Student: The target is an EfeO-type cupredoxin-like domain-containing protein from Burkholderiales.

Target sequence: MAAVLALGLYVSQAVAQESPVVSIKEFMFVPMSTTIKAGSTVTWKNLDDEAHSIIAEGGLFRSDALDQNGTFSFRFDKPGVYKVVCGLHPNMKETITVE

Starting minibinder: SEEERRVLKLKRKFIKEAMSILDELIEEELKKKGISGKKGKKKKKKLKRAILFLASKLQNETMEEIQNNPEEFDYEKALEKHKKFYKEQIERIL

Co-folded model of the target and the binder:
Amino acid sequence: MAAVLALGLYVSQAVAQESPVVSIKEFMFVPMSTTIKAGSTVTWKNLDDEAHSIIAEGGLFRSDALDQNGTFSFRFDKPGVYKVVCGLHPNMKETITVE
Amino acid sequence: SEEERRVLKLKRKFIKEAMSILDELIEEELKKKGISGKKGKKKKKKLKRAILFLASKLQNETMEEIQNNPEEFDYEKALEKHKKFYKEQIERIL
């Protein structure tokens, strides 16, 4: 009886996937550090009128240059710490931590 | 911290000013070559992206200088170094 109820509770639990938005503004990633669960998708949106691009160090992904209001999304499936930079302004850095 | 915020503001100020200089230099050279209008805007955009790719090491070196010695950072000397580099790359490409 109790085991059947516990199994029903486990089945009803939804796995939440996060979809955070990282803004690019004033030559910064905002926020500069983001923590997500594996399976989450991050979306970057360029709010500057300067072009920016989104590049994972180590080559996991590389976006095209984003004009103002341009977006790029990537789903992170593996836990780890990912450093992300702008390819046009390499001083612009952020960290994505995937758990 | 307040110090980290101050350093970030200095980095942003420098980048914005360097981008303005690069824009002006590209516009001047395209005007000298008679390239204007929509074609001029497209060529400027492409050229700016190429120059920024070439300038990445110089930009990182400047950001490290700001990070390591913000109070002794020679802003105008660094800006002139970037301007000289941009002029050289524009002349080489155009």

Tutor: All structures and mutation effects here are computed predictions, not measurements.

Student: What does Arg49Tyr + Leu52Trp + Asn60Ile do to the binder?

Tutor: These positions lie in its second helix, with unknown contacts because the starting design has no reliable placement on the target. Predicted affinity decreases. The variant cannot be placed reliably either, and no single mutation can be blamed.

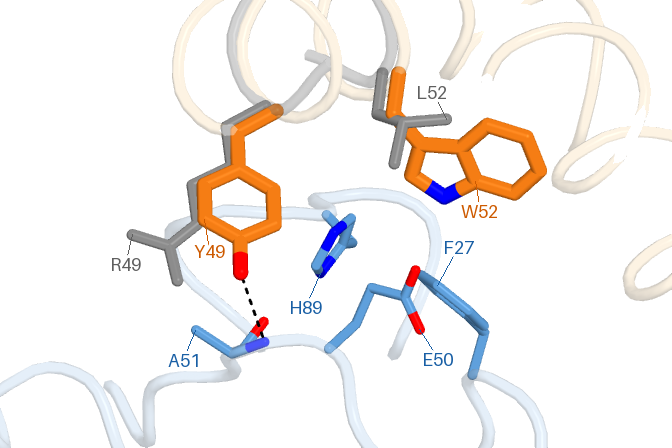
Arg49Tyr and Leu52Trp in overlaid binders near target Phe27, Glu50, Ala51 and His89, with old side chains gray, new ones orange and target residues blue. Here and below, any dashes link polar atoms that lie close in one sampled model; the text goes by what most predictions agree on, which may be fewer bonds.

Student: What about Leu52Phe?

Tutor: Leu52 has no known partner in the parent, our best design so far, which is still the starting sequence. With an aromatic ring here, the model finds binding less likely. The pose stays uncertain.

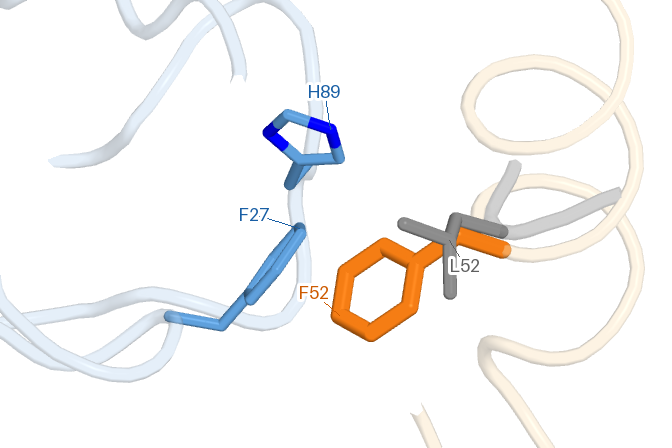
Leu52Phe in overlaid binders, with target Phe27 and His89.

Student: And Arg49Ser?

Tutor: This swaps a long, positive side chain with unknown contacts for a small polar one. Predicted affinity falls, with no dependable structure to say why.

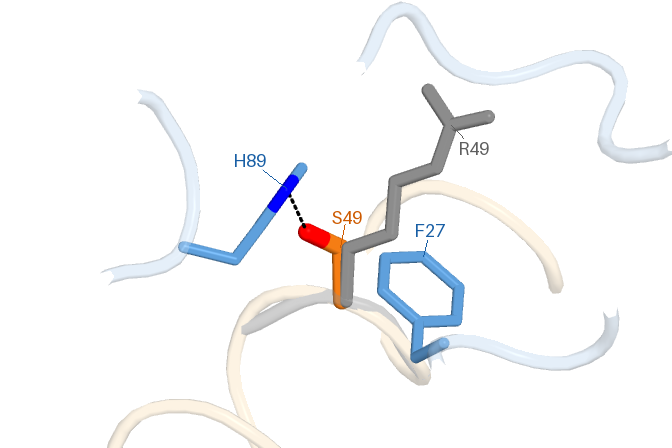
Arg49Ser in overlaid binders, with target Phe27 and His89.

Student: How does Asn60Trp fare?

Tutor: A small amide, its partners unresolved, becomes a bulky aromatic group. The design is less likely to bind, by the model, and its docking remains unsettled.

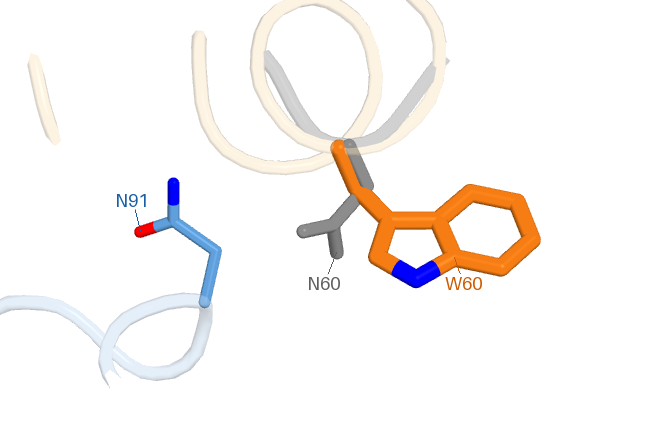
Asn60Trp in overlaid binders, with target Asn91.

Student: What happens with Lys16Asp?

Tutor: It reverses a charge in the binder's first helix, where contacts are equally uncertain. Predicted affinity decreases, for no visible structural reason.

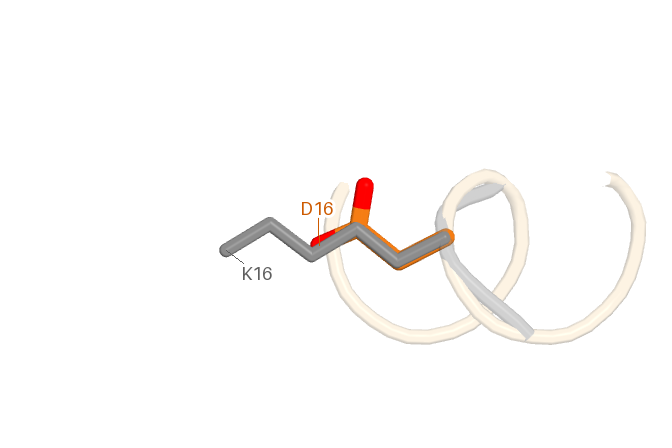
Lys16Asp in overlaid binders, with no target residue close enough to draw.

Student: And Arg12Lys?

Tutor: This first-helix swap keeps the positive charge of Arg12, whose partners cannot yet be assigned. Binding is predicted to be less likely, and no trustworthy pose emerges.

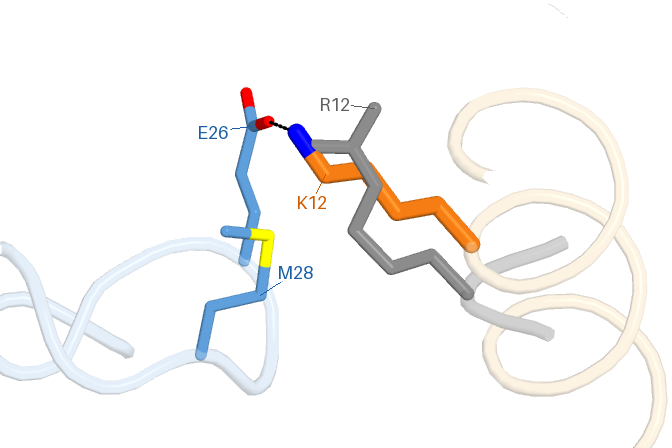
Arg12Lys, with target Glu26 and Met28.

Student: What does Gln59Leu do?

Tutor: Gln59, in the second helix, has no established contact, and leucine removes its hydrogen-bonding amide. Predicted affinity drops. The placement is too uncertain to explain that, and the starting design remains the parent.

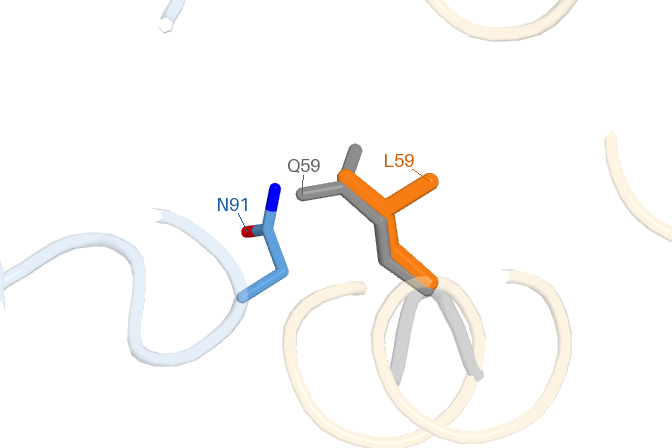
Gln59Leu in overlaid binders, with target Asn91.

Student: What about Ile15Leu?

Tutor: Ile15 sits in the first helix, also without known partners. Predicted affinity increases, and this design becomes the parent. The binder now has a credible pose, with its Leu15 resting against target Phe27. The two side chains are equally large and both hydrophobic, so leucine's different branching probably fits the ring better, or its greater helix propensity helps.

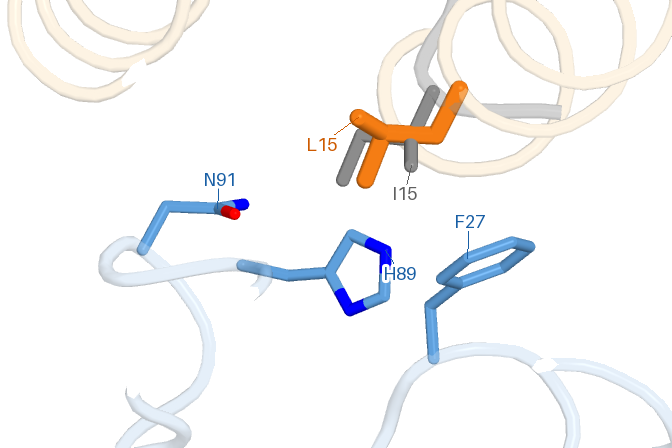
Ile15Leu, with target Phe27, His89 and Asn91.

Student: What does Asn60Ile do on this parent?

Tutor: Binder Asn60 only grazes target Pro90 and Asn91. The mutant is more likely to bind, by the model, and is carried forward. Ile60 packs against Pro90, whose nonpolar ring plausibly prefers a hydrocarbon neighbor. Binder Leu52 also gains contact with target Leu88, and binder Gln59 hydrogen-bonds to that residue's backbone. Asn60Ile was part of the first design too, so a losing combination can contain a mutation that helps in another setting.

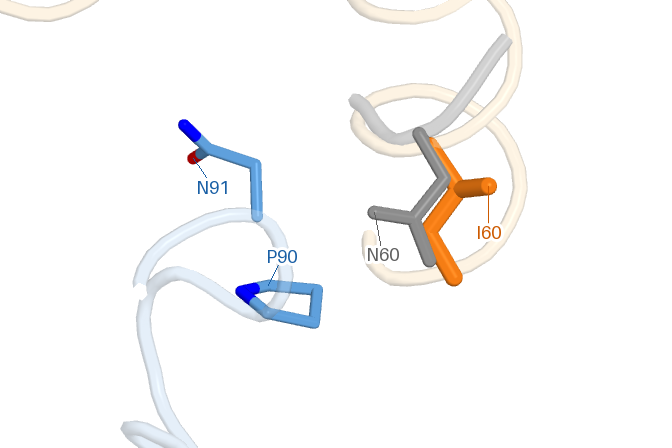
Asn60Ile, with target Pro90 and Asn91.

Student: How about Leu15Val + Ile60Pro + Met63Arg?

Tutor: In the parent, Leu15 touches target Phe27, while Ile60 and Met63 in the second helix touch target Pro90 and Asn91, respectively. Predicted affinity decreases sharply, and the binder no longer has a reliable pose. Proline may disrupt the helix, valine may fall short of Phe27, and arginine adds charge at a packing site, but their effects cannot be separated.

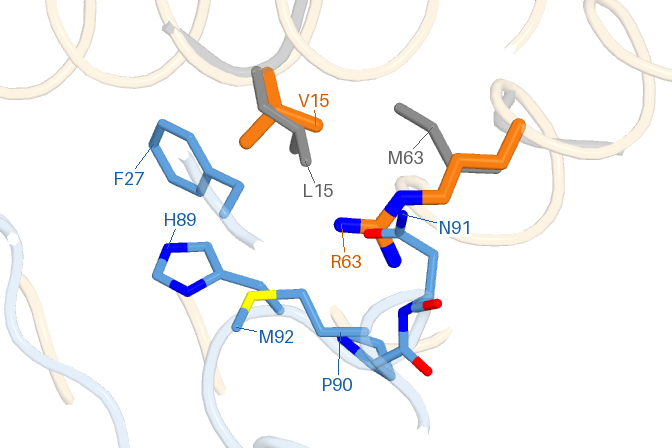
Met63Arg and Leu15Val in overlaid binders, with target Phe27, His89, Pro90, Asn91 and Met92.

Student: And Arg49Val?

Tutor: Binder Arg49 lies against target Ala65 and Leu88. The model makes binding more likely, so Val49 joins the parent. It keeps the Leu88 contact; elsewhere, binder Met19 gains target His89 and binder Arg12 loses target Met28. A compact hydrophobic side chain seems to suit Leu88. The earlier serine and tyrosine differ in polarity and size, though they came in a poorly placed parent, and tyrosine with other mutations.

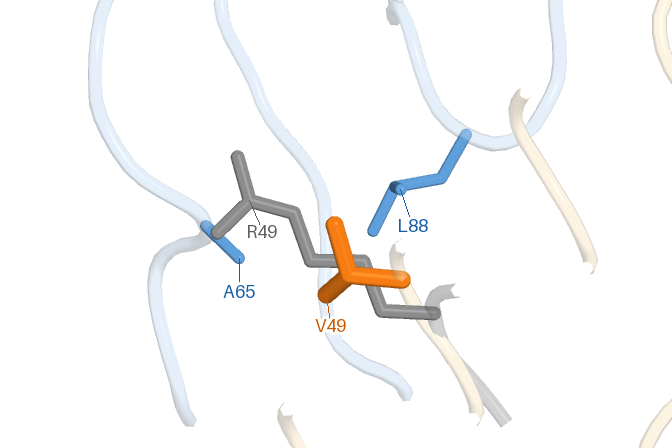
Arg49Val, with target Ala65 and Leu88.

Student: What happens with Gln59Ser?

Tutor: Binder Gln59 hydrogen-bonds to the backbone of target Leu88 and leans on His89 and Pro90. This design is far less likely to bind, by the model. Ser59 makes no lasting target contact, and binder Lys45 stops packing against target Asp67. Serine can form hydrogen bonds, but it is probably too short to reach this loop.

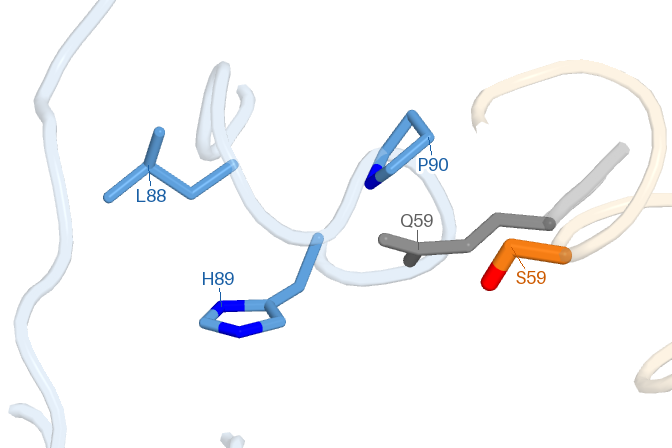
Gln59Ser, with target Leu88, His89 and Pro90.

Student: What about Lys13Glu + Phe53Leu + Asn69Gly?

Tutor: These sit in the binder's first helix, second helix and a loop, respectively, and none consistently touches the target. Predicted affinity rises, and all three are kept. Leu53 now packs against target Leu88, while Glu13 and Gly69 stay unengaged. Binder Arg12 regains target Met28 but loses its salt bridge to target Glu26. Leu53 is the tempting explanation, since it extends the hydrophobic cluster around Leu88, but no design isolates Phe53Leu.

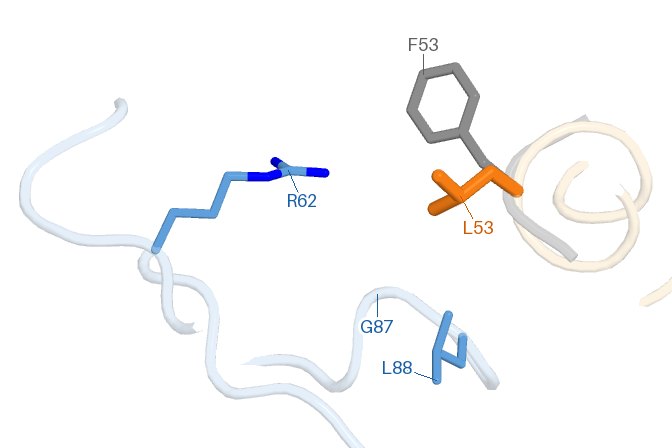
Phe53Leu, with target Arg62, Gly87 and Leu88.

Student: How does Lys11Asn fare?

Tutor: Lys11, in the first helix, just brushes target Asn91. Predicted affinity decreases, so lysine stays. Yet Asn11 forms a hydrogen bond to Asn91, and binder Leu52 gains contact with target His89. These contacts don't explain the decline; an added hydrogen bond need not improve a design.

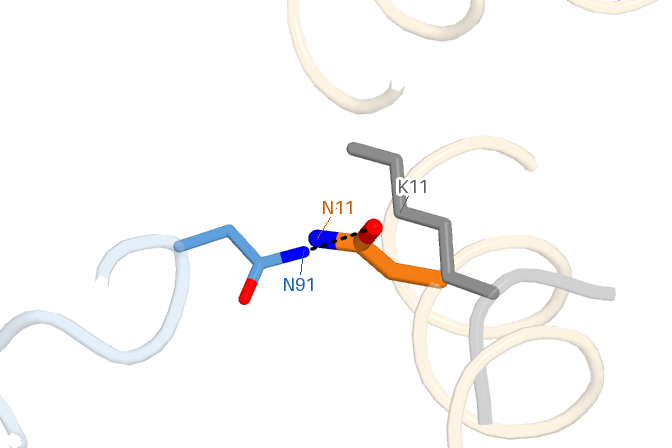
Lys11Asn, with target Asn91.

Student: And Ile60Tyr?

Tutor: The parent's Ile60 sits against target Pro90. The model finds binding much less likely. Tyr60 only skims target Lys93, and binder Gln59 shifts its packing from Pro90 to target His89. Binder Arg12 recovers its salt bridge with target Glu26, evidently without compensating. A large aromatic ring probably fits poorly beside Pro90, which would also agree with the earlier tryptophan result.

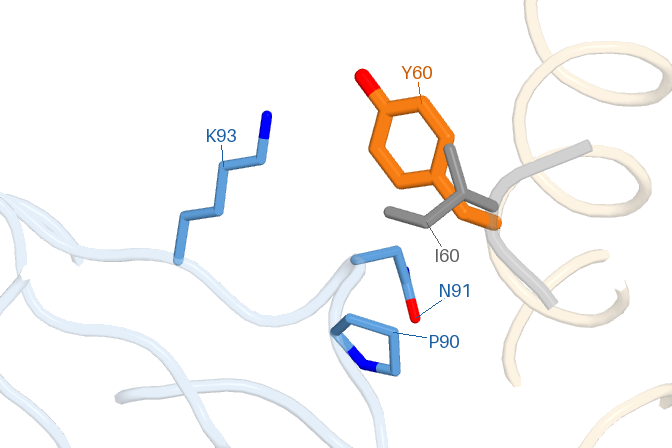
Ile60Tyr, with target Pro90, Asn91 and Lys93.

Student: What does Leu53Val do?

Tutor: Binder Leu53 packs against target Leu88. Predicted affinity is about unchanged, and the parent keeps leucine. The shorter Val53 makes only glancing contact with target Gly87 and Leu88, and binder Arg12 loses target Met28. Close packing at position 53 therefore seems dispensable, another reason for caution in crediting Leu53's contact for the earlier gain.

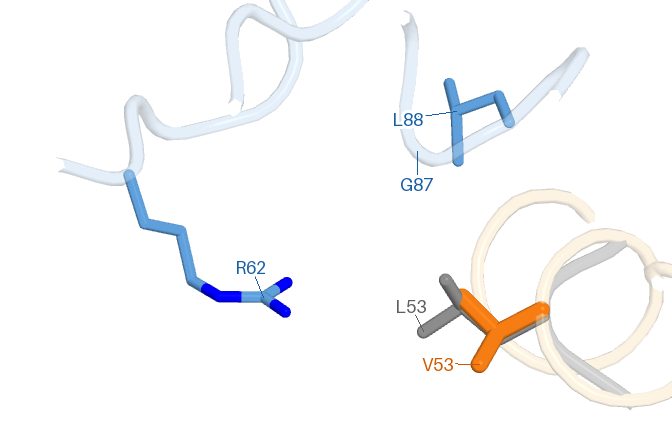
Leu53Val, with target Arg62, Gly87 and Leu88.

Student: How about Ser36Lys + Met63Lys + Ile66Met?

Tutor: Binder Met63 rests on target Asn91, while Ser36 in a loop and Ile66 in the second helix have no regular target partner. There is a large decrease in predicted affinity. Lys63 lies near the like-charged target Lys93, Met66 grazes Asn91, and Lys36 stays unengaged. Binder Val49 loses target Leu88, and binder Gln59 loses both its backbone hydrogen bond and its packing on target Pro90. New contacts form, from binder Leu8 to target Met32 and from binder Ser56 and Glu61 to Pro90. Charge repulsion may have shifted the interface, though Met63Lys is not tested alone.

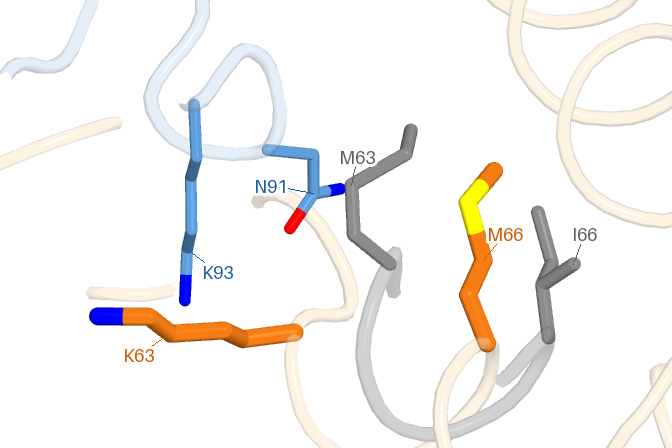
Met63Lys and Ile66Met in overlaid binders, with target Asn91 and Lys93.

Student: What happens with Gln67Lys?

Tutor: Gln67, in the binder's second helix, makes no persistent contact with the target. By the model, binding is about as likely as before, and the parent stands. Lys67 finds no partner either, which probably explains why the charge is tolerated.

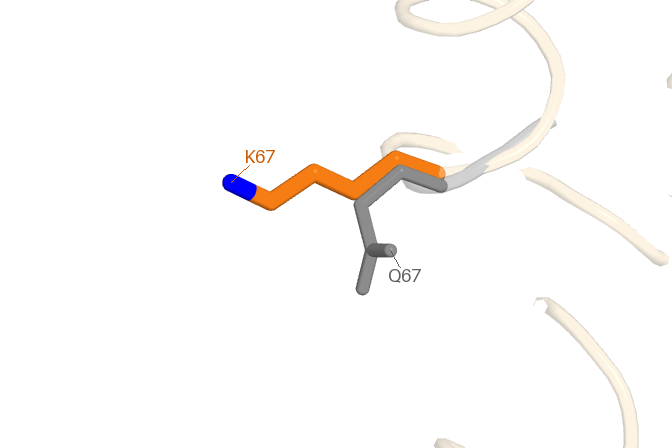
Gln67Lys, with no target residue close enough to draw.

Student: And Met63Asp?

Tutor: Binder Met63 lies against target Asn91. With aspartate, predicted affinity decreases, so methionine stays. Asp63 still touches Asn91, so a lost partner is not the explanation. Every design with a charge here, positive or negative, fares worse, suggesting a preference for a flexible nonpolar side chain, although only aspartate is tested alone.

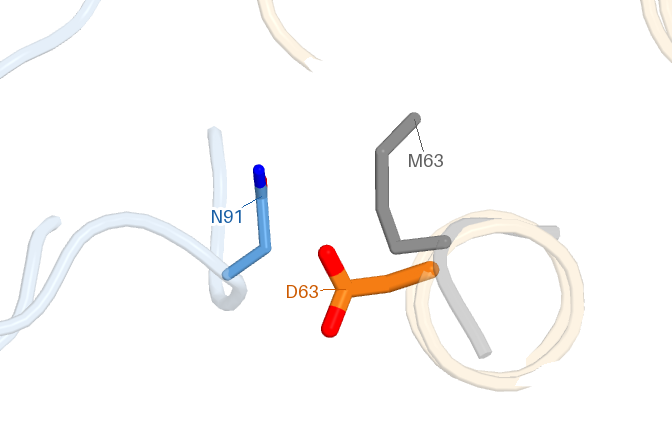
Met63Asp, with target Asn91.

Student: Which design comes out best overall?

Tutor: The one carrying Lys13Glu + Ile15Leu + Arg49Val + Phe53Leu + Asn60Ile + Asn69Gly. By the model, it is far more likely to bind than the starting design, and its interface is confidently predicted.

Final sequence: SEEERRVLKLKREFLKEAMSILDELIEEELKKKGISGKKGKKKKKKLKVAILLLASKLQIETMEEIQNGPEEFDYEKALEKHKKFYKEQIERIL

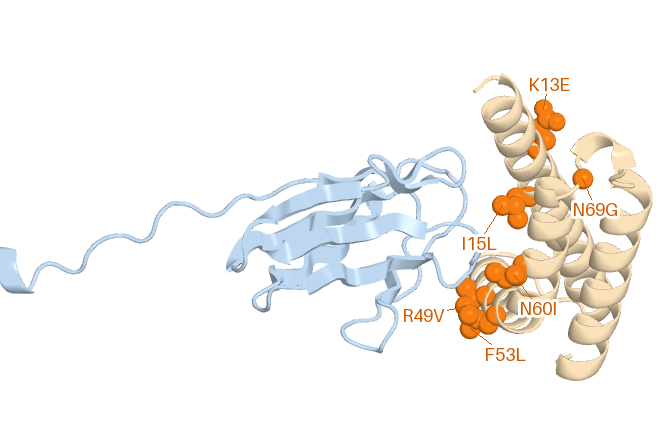
The whole final complex, with the target pale blue, the binder pale orange and side chains that differ from the start as orange spheres.

Student: So what does this target want from a binder?

Tutor: The predictions favor two helices presenting mostly aliphatic side chains to the target's loops, especially at Phe27 and from Leu88 to Asn91. On the binder's first helix, they favor leucine at 15 against target Phe27, which binder Lys16 and Met19 also touch. Binder Leu8 and Arg12 cover target Met28 on a strand.

On the second helix, they favor valine at 49, joining binder Leu52 and Leu53 around target Leu88, with valine also tolerated at 53. Position 59 does best with glutamine, long enough to hydrogen-bond to the Leu88 backbone. Isoleucine at 60 suits target Pro90, and methionine at 63 suits target Asn91. Binder Lys45 and Lys48 form salt bridges with target Asp67 and Glu50, respectively, while binder Asp23 sits near the like-charged Glu50; no mutation tests those positions.

The predictions argue against shortening Gln59, putting a large aromatic residue or probably proline at 60, placing a charge at 63, or using asparagine at 11. Overall, they favor well-fitted, moderately sized hydrophobic side chains around that glutamine's hydrogen bond over extra bulk or added polar contacts.